# Mutating a minibinder against Cu-Zn superoxide dismutase

The target is superoxide dismutase [Cu-Zn] from Alphaproteobacteria.

Target sequence: MKRLLLGATILAGMLMPQAHAAQGDTAEATLEGEGITGTVTMTETPSGIVHVVVDAKGVPAGVHGIHVHETGKCDAAGGFESAGGHLAGGLQHGLHVENAPHPGDLPNVHVQEDGVLQAEFFTRGFTLGTEGDQRLKDDDGSAIVLHAGPDDYQSQPSGDSGDRIACGVINE

Starting minibinder: RDDVTVTYDEDGDDITVTFQYPDRDDVVLTYDLDERELDFENVDASDYLVAVNRYRDGPLFHIVEREGEVYELSNGDRSR

A model of the two together, with the target as the first chain:
Amino acid sequence: MKRLLLGATILAGMLMPQAHAAQGDTAEATLEGEGITGTVTMTETPSGIVHVVVDAKGVPAGVHGIHVHETGKCDAAGGFESAGGHLAGGLQHGLHVENAPHPGDLPNVHVQEDGVLQAEFFTRGFTLGTEGDQRLKDDDGSAIVLHAGPDDYQSQPSGDSGDRIACGVINE
Amino acid sequence: RDDVTVTYDEDGDDITVTFQYPDRDDVVLTYDLDERELDFENVDASDYLVAVNRYRDGPLFHIVEREGEVYELSNGDRSR
């Protein structure tokens, strides 16, 4: 007697947008600049904190500002201006001014003389899924941008952090 | 700030940073080195920007306080 292979298509629920801020919501970017290569990974927890992990090489020693920008485009020929401004949400830059910070604001990272950047952040400024006010995966996309100098946490619009030295489009 | 005391304590994989304020409950941040998880006590996580820079010799915390200072904390790095 031959066993019936059940090739039945499961009729999935009519409306199954399992869009939620659950364990496993993720995003990633490839960070690239002159002499700089790296990765950025993001994981959103059920509590709404986004864990961001940056791992890059070839970064100049020193303190660097790093931010999420509002447009998912990284054109090096234009100095990464294609990424637009910070993901701002109608707010001001930095933590040391009123009506702040930008959803895309992150604290400075520190790079030693070996040029290795290994840093992580924990933020509620943005979300990776369909919940929340500031979603990275909207129609325009988002980019993460590393700057030449430190963020002062108060100068508008970008903390006087200098040129954009690396950029990565945030996907998935 | 001269009226906020900041302490750094490492116990196994747990690092505890405590901000002692004269006029509110202490803020406690606990980072697990192995799990790479950060917990906030007595504060909304949105009131701080926290970076953990991971070096071979241990982490460097860069912490920006909404109404205060920038703190750079580690066992092996003498900063502020």
């Amino acid at each position: 007697m031959k066993r019936l292979l059940l090739g039945a298509t499961i009729l999935a629920g009519m409306l199954m947008p399992q869009a939620h801020a659950a364990q496993g919501d993720t995003a990633e970017a490839t960070l690239e600049g002159e002499g700089i290569t790296g990765t950025v990974t993001m994981t959103e927890t059920p509590s709404g904190i986004v864990h961001v992990v940056v791992d890059a090489k070839g970064v100049p020693a020193g303190v660097h500002g790093i931010h999420v920008h509002e447009t998912g485009k990284c054109d090096a020929a234009g100095g990464f201006e294609s990424a637009g401004g910070h993901l701002a949400g109608g707010l001001q830059h930095g933590l040391h001014v009123e009506n702040a910070p930008h959803p895309g604001d992150l604290p400075n990272v520190h790079v030693q003389e070996d040029g290795v950047l290994q840093a992580e952040f924990f933020t509620r400024g943005f979300t990776l899924g369909t919940e929340g006010d500031q979603r990275l995966k909207d129609d325009d996309g988002s980019a993460i941008v590393l700057h030449a100098g430190p963020d002062d946490y108060q100068s508008q619009p970008s903390g006087d952090s200098g040129d954009r030295i690396a950029c990565g489009v945030i996907n998935e | 700030r001269d009226d906020v005391t900041v302490t750094y304590d490492e116990d196994g994989d747990d690092i505890t940073v405590t901000f002692q304020y004269p006029d509110r409950d202490d803020v406690v941040l606990t980072y697990d080195l192995d799990e790479r998880e950060l917990d906030f006590e007595n504060v909304d996580a949105s009131d701080y920007l926290v970076a953990v820079n991971r070096y071979r010799d241990g982490p460097l915390f860069h912490i920006v306080e909404r109404e205060g200072e920038v703190y750079e904390l580690s066992n092996g790095d003498r900063s502020r």

Every structure and outcome here is a computed prediction, and nothing has been measured.

## V52H/R54Y

Binder V52 and R54, on strand 5, pair their backbones with target E120 and Q118, and R54 also forms a salt bridge with E120. What happens when both become aromatic?

Prediction: The mutant ranks far worse than the start, which remains the baseline. No reliable bound arrangement emerges. Tyrosine cannot replace the salt bridge, and the rings may also crowd the paired strands.

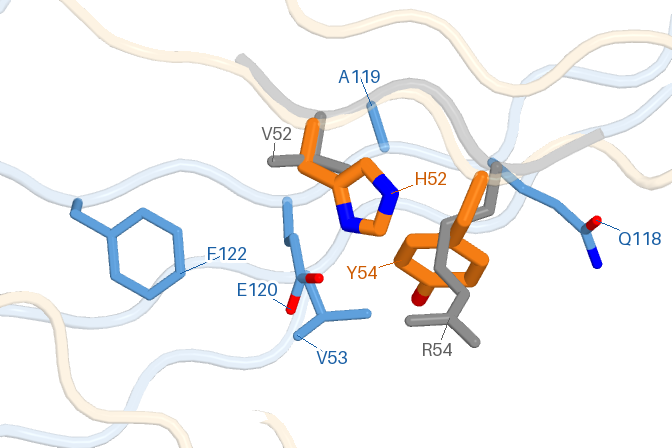
V52H/R54Y near target Q118, E120 and F122, with old side chains in gray, new ones in orange and target residues in blue. The close-ups each come from a single predicted structure, whose polar contacts are dashed; only those that persist from model to model count as bonds in the text.

## L38F/R66Y/E69S

Binder L38, on strand 4, rests against target F122. Loop residue R66 touches target L95 and hydrogen-bonds to the A100 backbone, while E69 grazes target H96. How do two aromatics and a serine fare?

Prediction: They are expected to hurt badly, and the start stays. The binder's placement becomes uncertain, so contacts cannot identify the cause. Phenylalanine might be too bulky beside target F122.

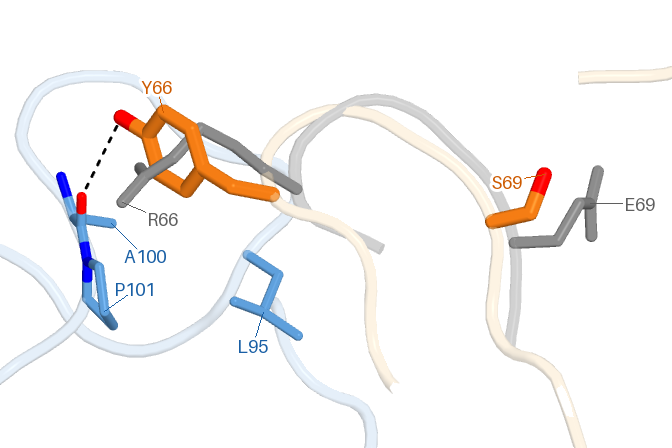
R66Y/E69S with target L95, A100 and P101.

## A45P/A51G/Y55L/H62T

Binder loop residue A45 meets target R124. On strand 5, A51 lies against target P107 and F121, and Y55 touches target Q112 and hydrogen-bonds to the H110 backbone. On strand 6, H62 engages target N108, H110 and Y153. What do a proline and three smaller residues do?

Prediction: Predicted affinity rises, and this mutant becomes the baseline. P45 and L55 retain target R124 and Q112, respectively, while G51 only skims the surface. T62 touches target P107 and hydrogen-bonds to H110.

Binder V50 gains a backbone hydrogen bond with target F122, and binder F40 and L49 reach target I49 and Y153. Smaller side chains may let the strands pair more fully, though no mutation can be credited alone.

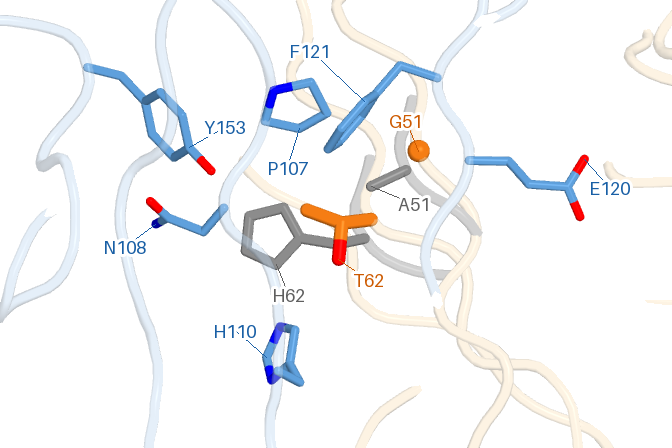
H62T/A51G among target P107, N108, H110, E120, F121 and Y153.

## F40R/D47G/V50A/R66K

Binder F40, on strand 4, leans on target I49, and V50 pairs with target F122. Binder R66 contacts target L95 and A100, while D47 brushes L95. Where does changing all four lead?

Prediction: The combination ranks worse and is dropped. A50 keeps the backbone bond, but R40 hardly reaches target I49, and K66 loses the bond to target A100. Binder E67 and G68 also lose backbone bonds to target L95 and H96. Weaker hydrophobic packing and a loosened loop could both contribute.

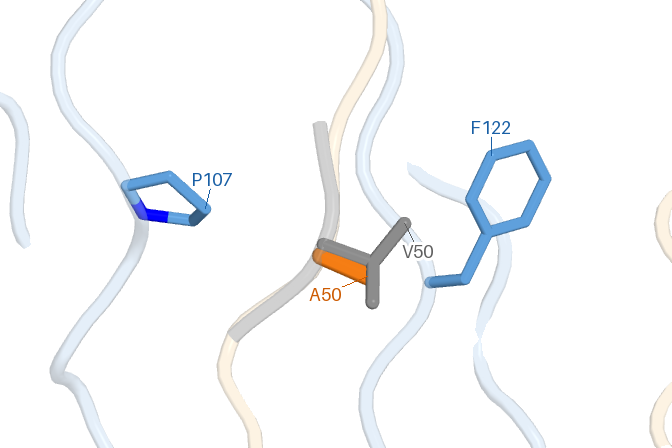
V50A beside target P107 and F122.

## F40Y/F61M

Binder F40 touches target I49, whereas F61, on strand 6, has no consistent partner on the target. How do tyrosine and methionine compare?

Prediction: The pair is expected to help and joins the baseline. Y40 still meets target I49, and M61 makes no lasting contact. Binder D44 gains a salt bridge with target R124, although binder L49 and V64 let go of target Y153 and H96. A small repositioning may explain the gain, but either mutation could be responsible.

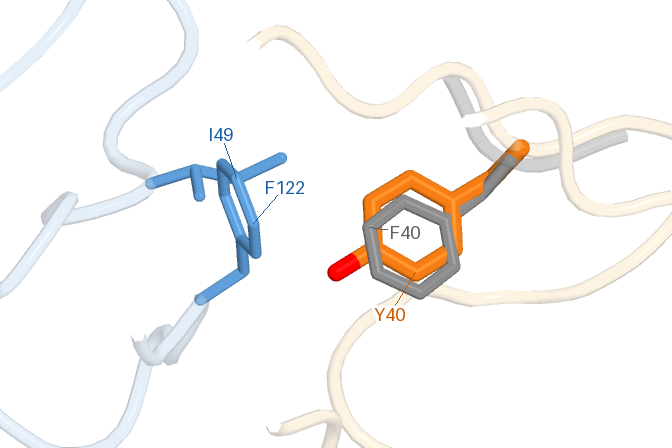
F40Y with target I49 and F122.

## L55D/E65D/R66E

Binder L55 lies against target H110 and Q112. Binder E65 skims target L95 and H96, and R66 contacts target L95 and A100. What if all three positions are acidic?

Prediction: This is predicted to be tolerated, with no real gain, so the baseline holds. D55 retains target Q112, while D65 and E66 disengage. The salt bridge to target R124 disappears, but binder S46 and V70 pick up target R124 and L95, perhaps compensating.

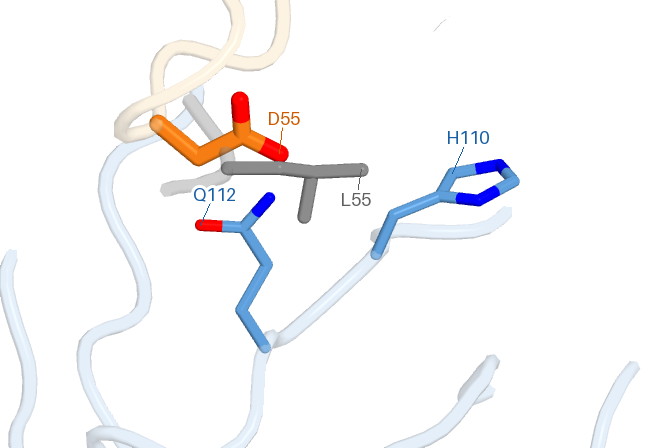
L55D beside target H110 and Q112.

## V50I/R66D

Binder V50 pairs with target F122, and R66 touches target L95 while bonding to A100. Do a larger branched residue and a charge reversal matter?

Prediction: The mutant ranks about the same and is not adopted. I50 preserves the backbone bond, and D66 still touches target L95. Arginine and its bond to target A100 therefore look dispensable.

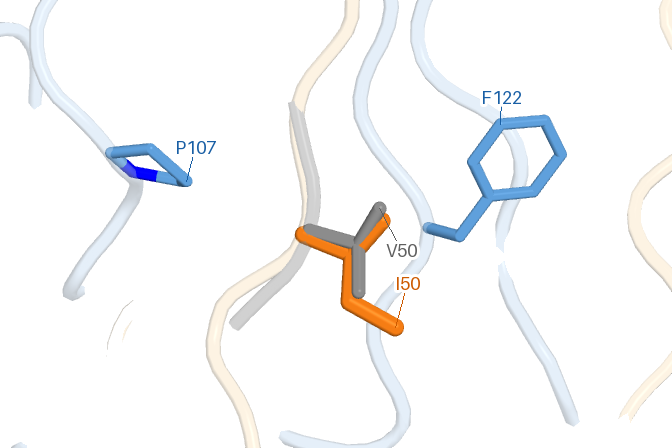
V50I near target P107 and F122.

## G51H/E69Y/R80S

Binder G51 sits lightly over target P107, E120 and F121. Binder E69 grazes target H96, and the terminal R80 has no regular contact. What comes of adding two rings and trimming the tail's side chain?

Prediction: Predicted affinity falls, leaving the baseline in place. H51 presses against target P107 and F121 and hydrogen-bonds to the N108 and E120 backbones. However, binder Y40 loses target I49, and D44 and P45 lose target R124, which S46 now touches. The new local contacts may come at the price of displacing another part of the interface.

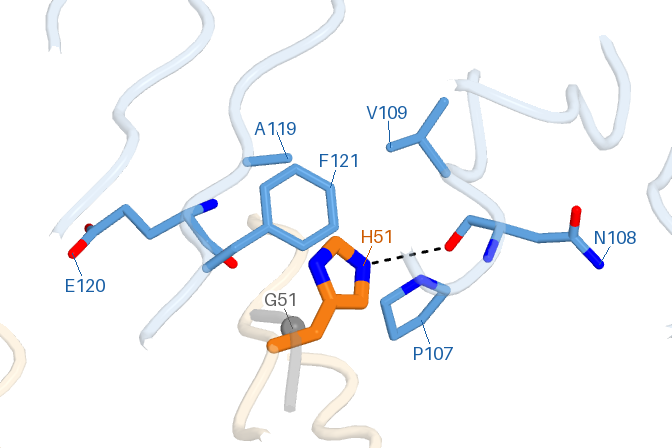
G51H among target P107, N108, E120 and F121.

## L38M/R56Q/D57V/R66M

Binder loop residue R56 makes a backbone hydrogen bond to target Q112 and a salt bridge with target D114, while its neighbor D57 brushes Q112. Binder L38 meets target F122, and R66 meets target L95 and A100. How does an uncharged set perform?

Prediction: It is predicted to be highly damaging and is discarded. No convincing complex forms. Losing the salt bridge to target D114 is one plausible cause among several.

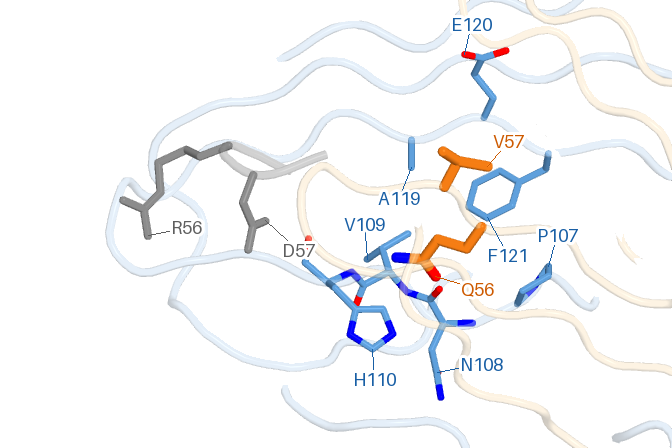
R56Q/D57V overlaid on the baseline's pose, with target P107, H110, E120 and F121.

## R36H/V50L/G51F

Binder R36, on strand 4, forms a salt bridge with target E120. Binder V50 pairs with target F122, and G51 lies just over target P107 and F121. What do histidine, leucine and phenylalanine bring?

Prediction: Predicted affinity falls steeply, so the baseline stays. The binder finds no dependable position. Phenylalanine may wedge the paired strands apart, and the shorter, mostly neutral histidine is probably a poor partner for target E120.

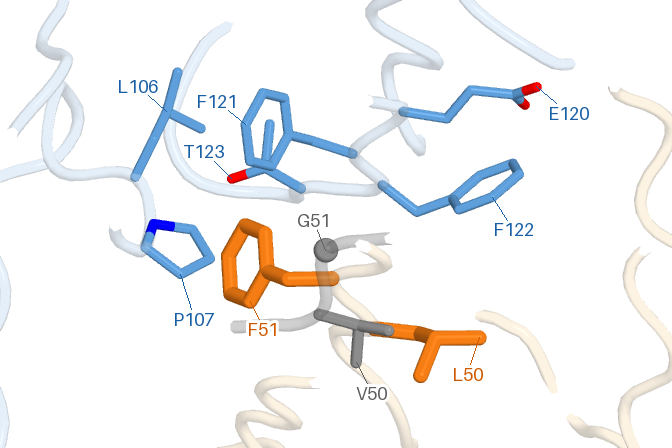
G51F/V50L with target P107, E120, F121 and F122.

## D47E/N75R/G76D

Binder D47, N75 and G76 all sit in loops, with no persistent target contact. Does mutating them change anything?

Prediction: The trio is predicted to be advantageous and is carried forward. None of the new residues engages the target steadily, though binder S46 now touches target R124. An indirect effect on loop shape is possible, but the contacts do not clearly explain the gain.

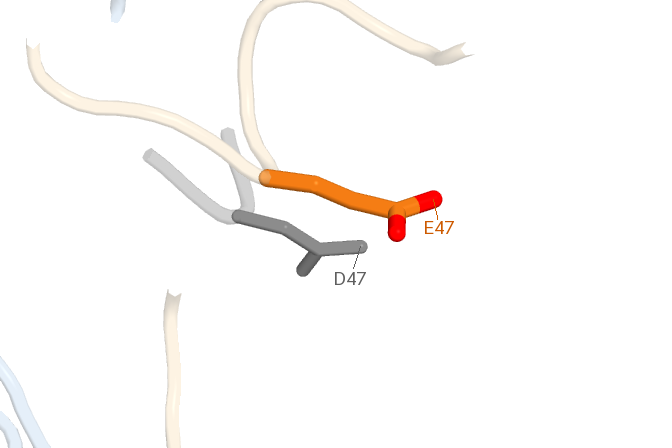
D47E, with no target residue close enough to draw.

## D44W/D57L/V64K

Binder D44 forms a salt bridge with target R124, and D57 now hydrogen-bonds to target Q112. On strand 6, V64 nestles against target L95 and P107. What if the acids turn hydrophobic and the valine becomes charged?

Prediction: This mutant ranks far worse and is set aside. Its binding mode is unresolved. Likely liabilities are the removal of two polar interactions and the placement of lysine against a nonpolar patch.

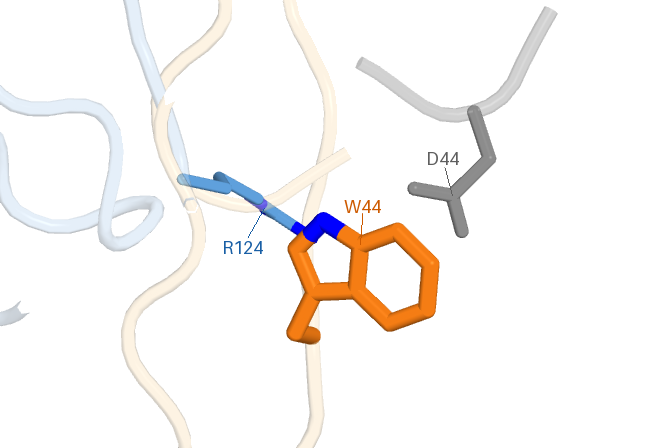
D44W superimposed on the baseline's pose, beside target R124.

## R36E/V52L/E72S

Binder R36 and V52 both hold target E120, through charge and backbone pairing respectively. On strand 7, E72 hydrogen-bonds to target H110. How do glutamate, leucine and serine fare here?

Prediction: They are expected to hurt and are not kept. L52 maintains the backbone bond, but S72 loses target H110. E36 touches target H51 and sits near the negative charge of target E120, probably turning attraction into repulsion.

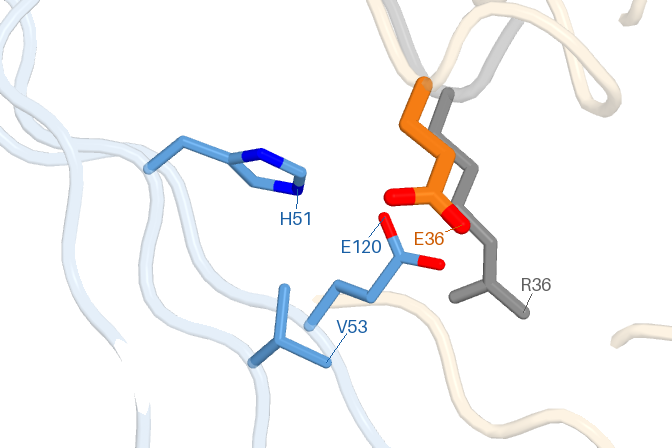
R36E near target H51, V53 and E120.

## V52A/L55K/V70R

Binder V52 pairs with target E120, L55 covers target H110 and Q112, and V70, on strand 7, touches target Y153. What follows from one smaller side chain and two positive charges?

Prediction: The set is predicted to be very harmful, and the baseline stands. A52 keeps its backbone bond. K55 shifts to target V116 and Q118 and forms a salt bridge with D114, while R70 touches target H96 and Y153. Meanwhile, binder P45, S46 and L49 lose target I49, R124 and T123, respectively. Those losses may outweigh the gains, though they do not obviously explain so large a drop.

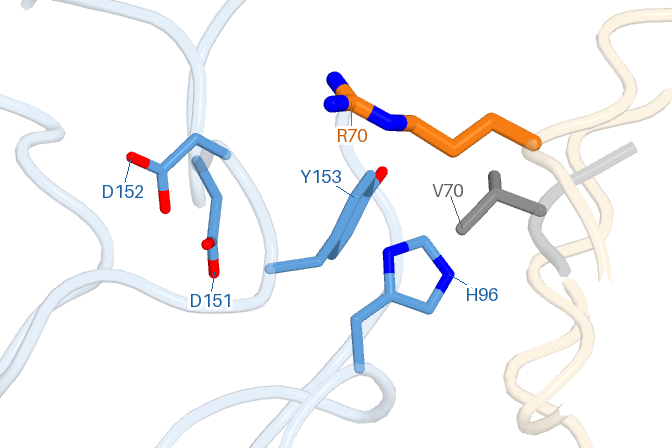
V70R with target H96, D151, D152 and Y153.

## Y40F/E65G

Binder Y40 rests on target I49, and E65 just reaches target L95. What is the effect of removing the tyrosine's hydroxyl and the glutamate's side chain?

Prediction: The change is predicted to be harmless but no better, so the baseline is retained. F40 still touches target I49, suggesting that the ring matters more than the hydroxyl. G65 gains a backbone bond to target H96, while some packing against target F122, T123 and R124 is lost.

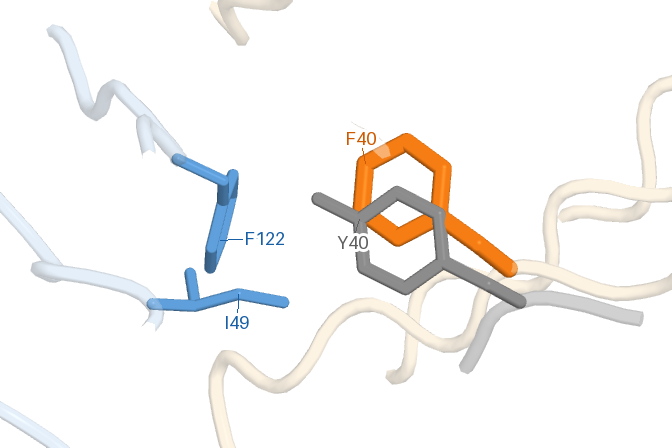
Y40F beside target I49 and F122.

## L33K/L60T

Binder loop residue L33 has no stable target contact, while L60, on strand 6, lies against target H110. What happens when both leucines become polar?

Prediction: The mutant ranks worse and is left behind. Neither new residue holds the target, and packing shifts from target F122, T123 and R124 toward D105 and L106. Threonine is probably too short to cover target H110, although K33 could also contribute.

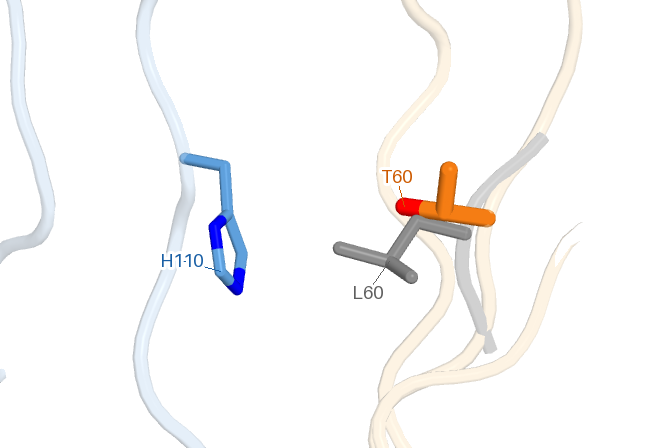
L60T next to target H110.

## The resulting design: F40Y/A45P/D47E/A51G/Y55L/F61M/H62T/N75R/G76D

The best design ranks far better than the start, and its interface is predicted with confidence.

Final sequence: RDDVTVTYDEDGDDITVTFQYPDRDDVVLTYDLDERELDYENVDPSEYLVGVNRLRDGPLMTIVEREGEVYELSRDDRSR

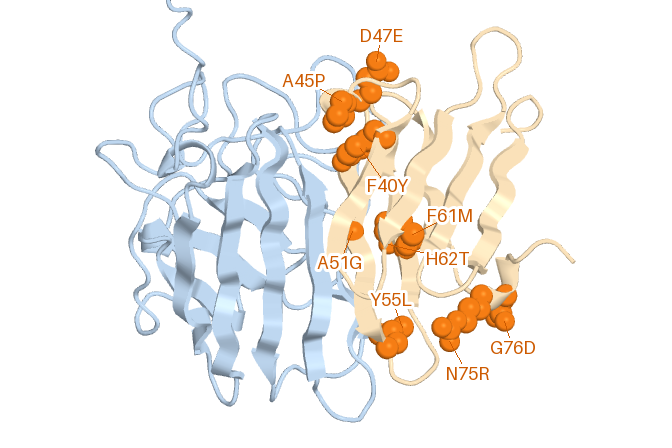
The whole final complex, with the target in pale blue, the binder in pale orange and side chains that differ from the start as orange spheres.

## What this target wants

The predictions favor a binder that pairs a strand with the target's own: binder V50, V52 and R54 bond backbone to backbone with target F122, E120 and Q118. Isoleucine is tolerated at binder position 50, whereas every mutant replacing V52 or putting a ring at 51 ranks lower. Because mutations come in groups, such preferences are inferences.

Around that strand, the favored design matches charges. Binder R36 and R54 face target E120, binder R56 faces target D114, and binder D44 faces target R124. Binder N53 and E72 add hydrogen bonds to target H110, as D57 does to target Q112.

Aromatic and aliphatic side chains complete the fit. Binder Y31 and L38 cover target F122, and a ring at 40 meets target I49. Binder L49 and V64 cover target L95 and P107, with the compact T62 alongside, while L60 meets target H110 and V70 meets target Y153.

The predictions argue against an acid facing target E120, a charge at binder position 64, a shorter side chain at 60 and bulk at 51. They favor keeping the whole interface seated over adding contacts at any one spot.